# Side-chain substitutions in an antibody Fv against bacterial glutaredoxin

The target is a bacterial glutaredoxin, whose residues are written without a prefix: MDLDVKMLGPGCRKCIEITNSIRQVIEENKIKAQIEQISSIDEIAEFGVLSTPAIVIGGDVKCVGRVPDRSEILSWLKKR

The starting Fv, numbered sequentially along its heavy (H:) and light (L:) chains, is: VH: EVTLKESGPALVKPTQTLTLTCTFSGFSLSDTNMSVGWIRQPPGKALEWLANIRGNDDEAYNPSLKNRLTISKDTSKNQVVLTMTNMDPVDTATYYCARLRIRDNNVWGQGTMVTVSS VL: DIQMTQSPSSLSASVGDRVTITCLASEDIYGILAWYQQKPGKAPKLLIYAASRLDSGVPSRFSGSGSGTDYTLTISSLQPEDFATYYCQQSLGNTLTFGGGTKVEIK

All structures are computed, and effects on binding are estimated from the modelled interface rather than measured.

## CDR-H1 and CDR-L1

The first mutant, H:N33→S in CDR-H1, is predicted to be advantageous. The asparagine hydrogen-bonds to the backbone of target F47 and rests against V61, whereas the shorter serine only grazes F47, G48, V49 and V61. Its neighbours become more involved: H:T32 now contacts V61 and bonds to its backbone, and H:S35 reaches L50, although L:I32 loses touch with P10. Giving up the asparagine's bond may let the loop settle more favorably against the target. This mutant becomes the current lead.

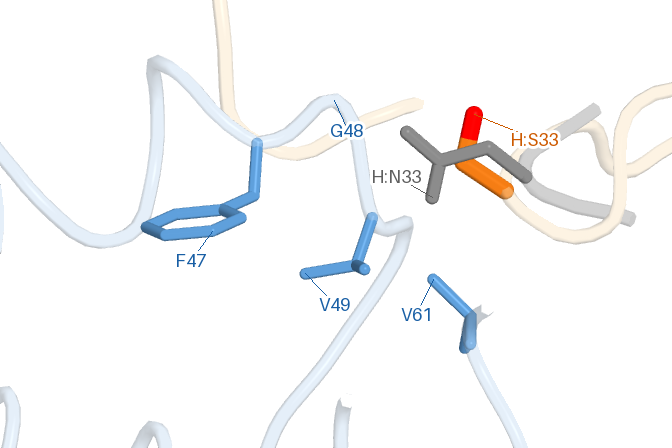
H:N33→S is shown with the old side chain in gray, the new one in orange and target F47, G48, V49 and V61 in blue. Only one of the repeated predictions is pictured each time, with dashes for its possible hydrogen bonds; some don't hold up in repeat predictions, and the text doesn't count them.

In CDR-L1, L:I32→V is predicted to be tolerated, with no gain over the current lead. Isoleucine lies against target I41 and T52, which valine, one carbon smaller, scarcely reaches. L:A50 picks up a contact with I41, perhaps making up for the lost nonpolar surface. The substitution is not carried forward.

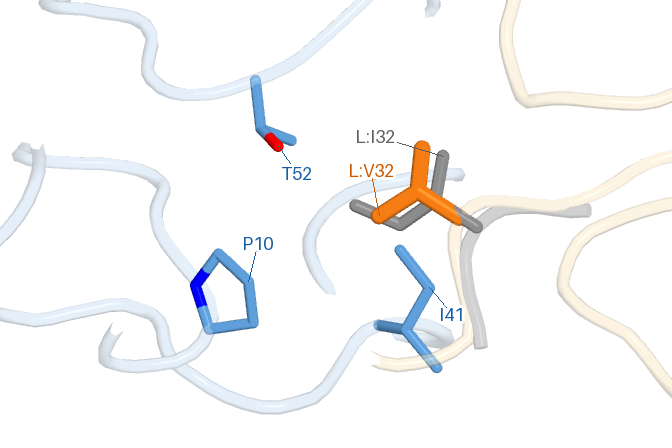
L:I32→V is shown beside target P10, I41 and T52.

## The CDR-H3 and CDR-L3 loops

The substitution H:R103→Y in CDR-H3 is disfavored by the calculation. Arginine lies along target A45 and G48 and engages E46 through both a salt bridge and a hydrogen bond to its backbone. Tyrosine retains only the A45 contact. The lost polar interactions may contribute, but a rigid, bulky ring may also be a poor fit at the end of this target helix. The current lead keeps its arginine.

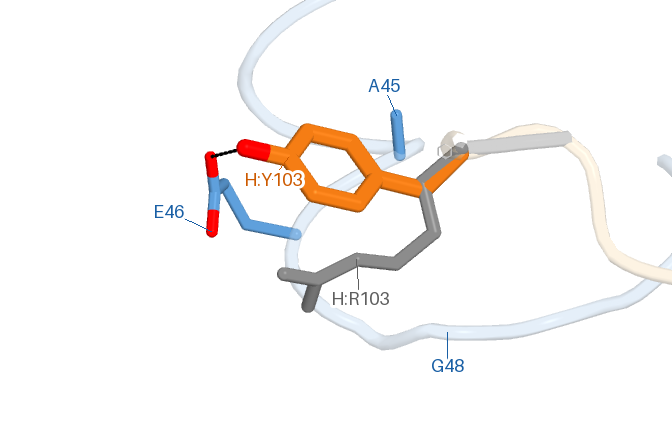
H:R103→Y appears with target A45, E46 and G48.

Earlier in the same loop, H:R101→N is predicted to be damaging. Both side chains sit against target G48, so the contacts do not explain the difference. Arginine's length or positive charge could matter near this acidic stretch of the target, but the mutant cannot separate the two. H:R101 is retained.

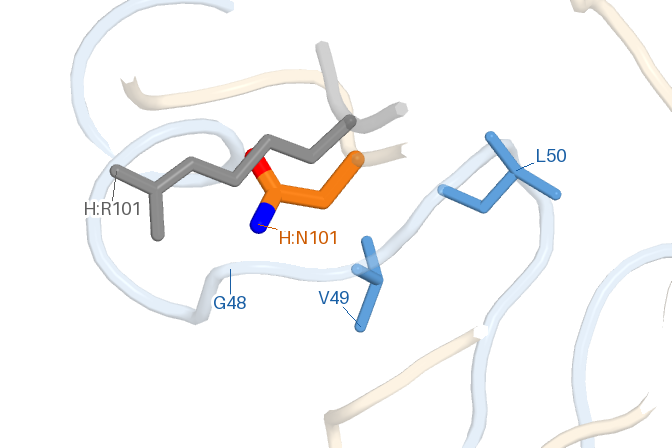
H:R101→N is drawn next to target G48, V49 and L50.

The mutant L:G93→H, in CDR-L3, is strongly favored by the calculation. Glycine interacts only through its main chain, which hydrogen-bonds to target S51 and the backbone of T52. Histidine maintains bonds to both and extends a side chain onto C12 and K14. Around it, the backbone of L:S91 gains a bond to S51, L:L92 forms a main-chain bond with T52, and H:L100 meets L50. The large predicted gain plausibly comes from a polar ring covering unused surface while the loop pairs more closely with the target. This mutant becomes the current lead.

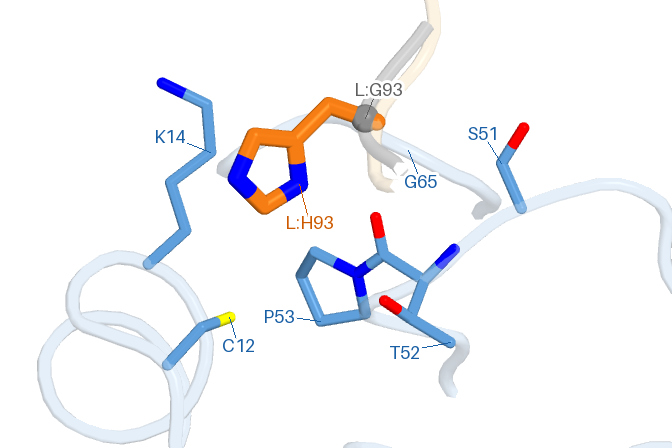
L:G93→H is shown among target C12, K14, S51, T52, P53 and G65.

## The heavy chain around target A45 to L50

At the end of CDR-H1, H:S35→L is predicted to be damaging. Leucine contacts target L50, as serine already does, so it brings no new partner, and H:I102 loses its contact with S51. Although a nonpolar side chain is a reasonable chemical match for L50, leucine may be too large for this space and crowd its neighbours. Serine stays in the current lead.

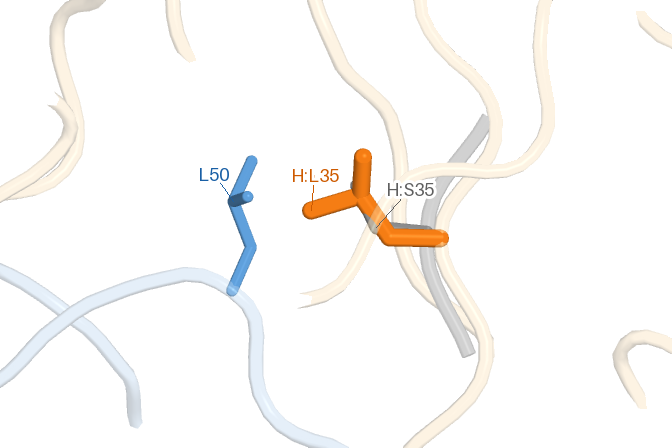
H:S35→L is shown with target L50.

The calculation treats H:R103→K in CDR-H3 as neutral. Lysine preserves the salt bridge with target E46 and the contact with A45, and it leans on E46 where arginine touches G48. One long, flexible cation appears able to stand in for the other. With no advantage predicted, the current lead is unchanged.

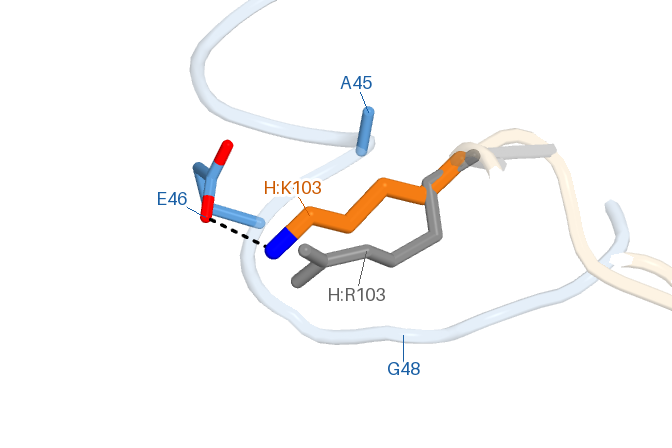
H:R103→K is drawn alongside target A45, E46 and G48.

In CDR-H2, H:R54→F is predicted to be advantageous. Arginine contacts only target V64, while phenylalanine spans V64 and L50. These nonpolar side chains probably suit an aromatic ring better than a charged guanidinium group, which is costly to withdraw from water. The surroundings of L50 also rearrange: H:N52 gains contact with it, while H:S35, H:L100 and L:S91 no longer press against it. Further away, L:I32 regains P10. The substitution joins H:S33 and L:H93 in the current lead.

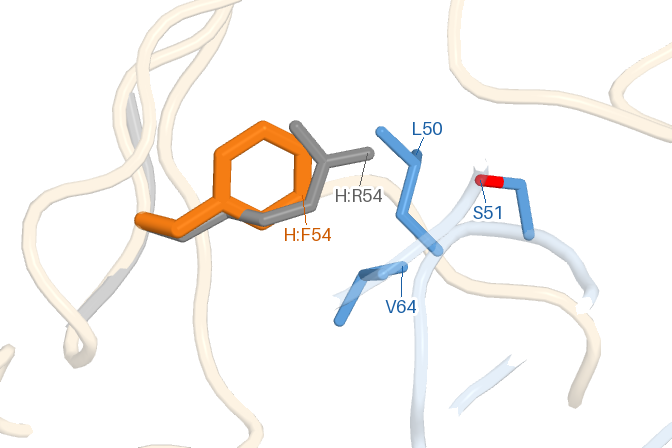
H:R54→F appears beside target L50, S51 and V64.

Back in CDR-H1, H:S33→I is predicted to be tolerated. Isoleucine makes fuller contact with target G48 and V61 than serine does, and H:R103 gains a hydrogen bond to the E46 backbone, yet these additions bring no clear benefit. Since a larger residue does about as well, the earlier gain at this position seems to owe more to removing asparagine than to serine's small size. The current lead keeps serine.

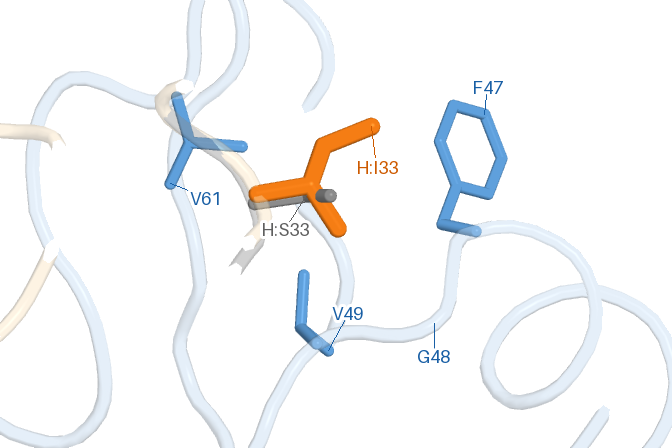
H:S33→I is shown against target F47, G48, V49 and V61.

The CDR-H3 mutant H:R103→S leaves the prediction essentially unchanged. In the current lead, arginine touches target A45 and G48 but is no longer modelled in a salt bridge with E46. Serine holds on to A45 alone, and neighbouring H:I102 loses its close fit against V49. A positive charge thus appears dispensable in this background. That points toward bulk or shape as the difficulty with tyrosine, although tyrosine is compared with an earlier lead that has the salt bridge. Serine is not adopted.

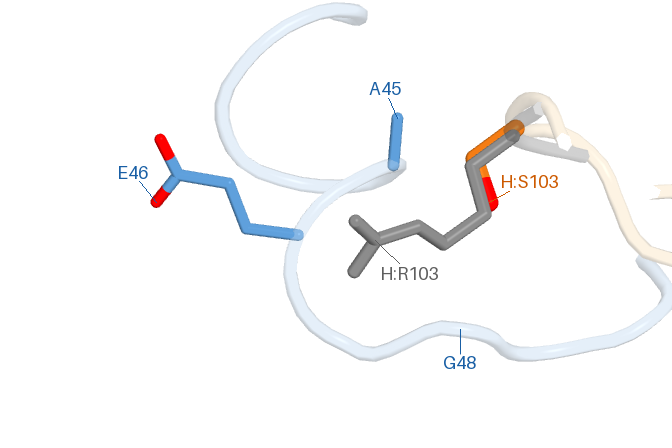
H:R103→S is pictured with target A45, E46 and G48.

## The light-chain face

In CDR-L1, L:Y30→V is disfavored by the calculation. The tyrosine ring covers target P10, G11 and C12, whereas valine reaches only P10. L:I32 also loses P10, and L:L92 loses its hydrogen bonds to T52, although L:H93 gains a main-chain bond there. A broad ring probably suits this proline- and glycine-containing loop better than a short, branched side chain, and it may help position CDR-L3 as well. Tyrosine is retained.

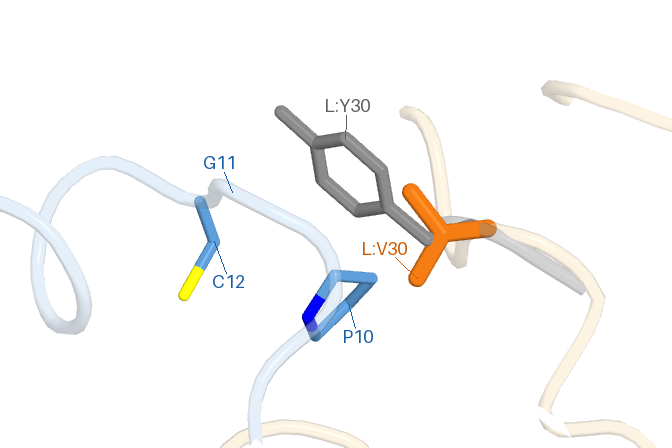
L:Y30→V is shown beside target P10, G11 and C12.

The substitution L:R53→K in CDR-L2 is predicted to be neutral. Either residue forms a salt bridge with target D42, which suggests that the interaction does not depend on arginine's particular geometry. Because both are cations, the comparison does not show what removing the charge would cost. The current lead stays as it is.

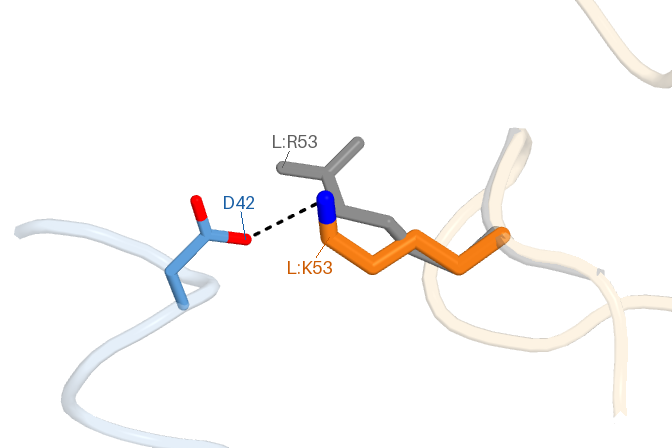
L:R53→K is drawn with target D42.

In CDR-L3, L:S91→L is predicted to be tolerated. Serine hydrogen-bonds to the backbone of target L50, while leucine, lacking a hydroxyl, only brushes L50, S51 and T52. The backbone bond from L:H93 to S51 also disappears, as does the packing of H:I102 against V49. The contacts do not explain why these losses cost so little, and the substitution is not carried forward.

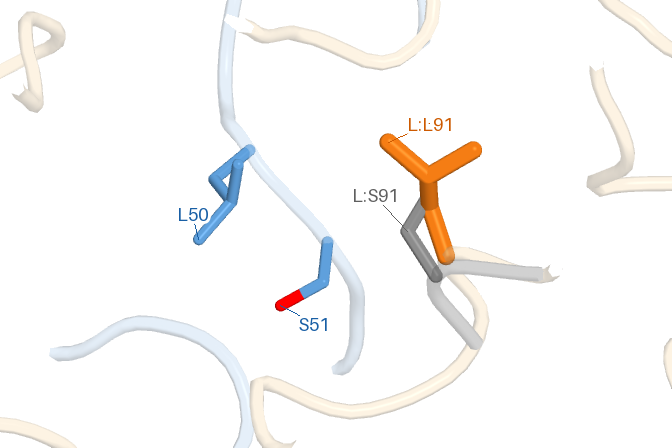
L:S91→L appears next to target L50 and S51.

## Aliphatic packing beside target L50

The calculation is indifferent to H:S35→V in CDR-H1. Valine sits against target L50, which serine hardly touches in the current lead. H:L100 also reaches L50, H:T32 meets D60, and H:N56 bonds to the V61 backbone. In exchange, H:N52 and H:F54 lose L50 and H:I102 loses S51, so the gains and losses may cancel. Leucine at this position also costs the S51 contact, which makes its greater size the likelier reason for its penalty. The current lead retains serine.

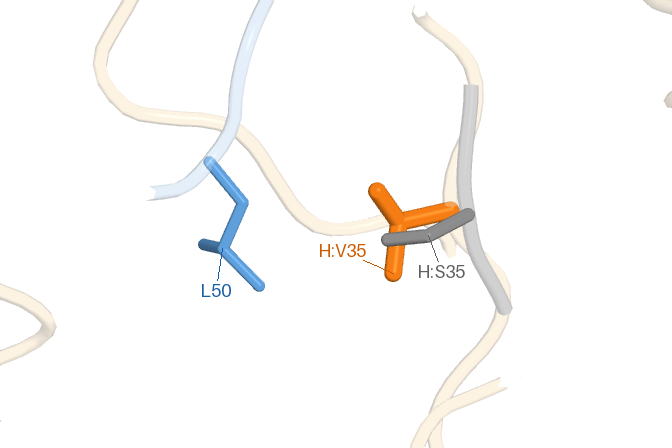
H:S35→V is shown beside target L50.

Within CDR-H3, H:I102→L is predicted to be tolerated. Leucine preserves the main-chain hydrogen bond with target V49 and the contacts with A45, V49 and L50, giving up S51. Elsewhere, H:D58 gains a bond to the V64 backbone and H:N52 loses L50. The two isomers seem to fill this largely nonpolar site about equally well, and isoleucine is kept.

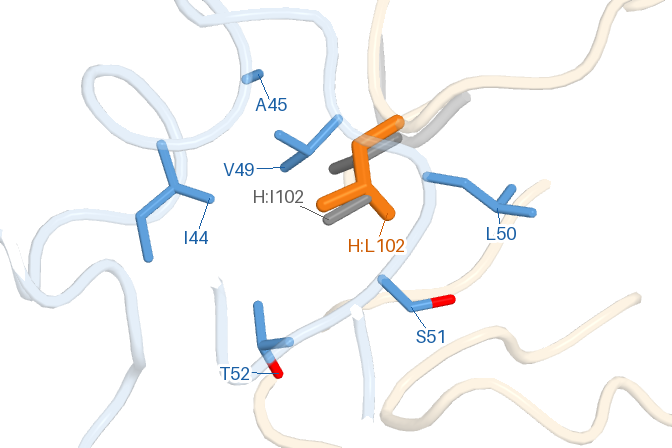
H:I102→L is drawn among target I44, A45, V49, L50, S51 and T52.

## The interface as a whole

The best design combines H:N33→S, H:R54→F and L:G93→H, and the calculation strongly favors it over the starting Fv.

Its sequence is: VH: EVTLKESGPALVKPTQTLTLTCTFSGFSLSDTSMSVGWIRQPPGKALEWLANIFGNDDEAYNPSLKNRLTISKDTSKNQVVLTMTNMDPVDTATYYCARLRIRDNNVWGQGTMVTVSS VL: DIQMTQSPSSLSASVGDRVTITCLASEDIYGILAWYQQKPGKAPKLLIYAASRLDSGVPSRFSGSGSGTDYTLTISSLQPEDFATYYCQQSLHNTLTFGGGTKVEIK

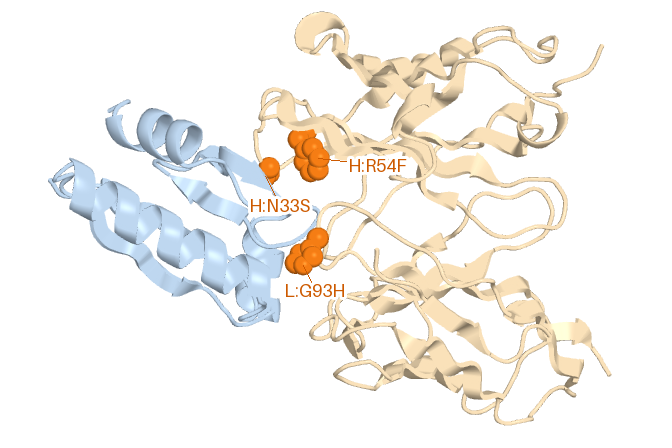
The final complex is shown with the target in pale blue, the binder in pale orange and the side chains that differ from the start as orange spheres.

The predictions favor a binder that grips the target loop from G48 to T52 with both chains. H:I102 supplies aliphatic packing and a main-chain bond to V49, a role leucine also fills, while L:L96 contacts L50 and the CDR-L3 backbone bonds to S51 and T52. Rings are favored around this centre. L:H93, reaching target C12 and K14, gives the largest predicted gain, H:F54 bridges the nonpolar L50 and V64, and L:Y30 covers P10 to C12. Arginine is preferred to asparagine at H:101, and serine or isoleucine serves at H:33, beside the contact between H:T32 and target V61.

The positions facing the target's acidic helix allow more latitude. Arginine or lysine at L:53 pairs with D42, and H:103 accepts arginine, lysine or serine. Valine at L:32 or H:35 and leucine at L:91 are tolerated without benefit. The predictions argue against tyrosine at H:103, leucine at H:35, valine in place of the ring at L:30, and asparagine at H:33 or H:101. Added contact alone does not ensure a better prediction, and the side chains favored here appear to be those whose size and polarity match the patch of target they face.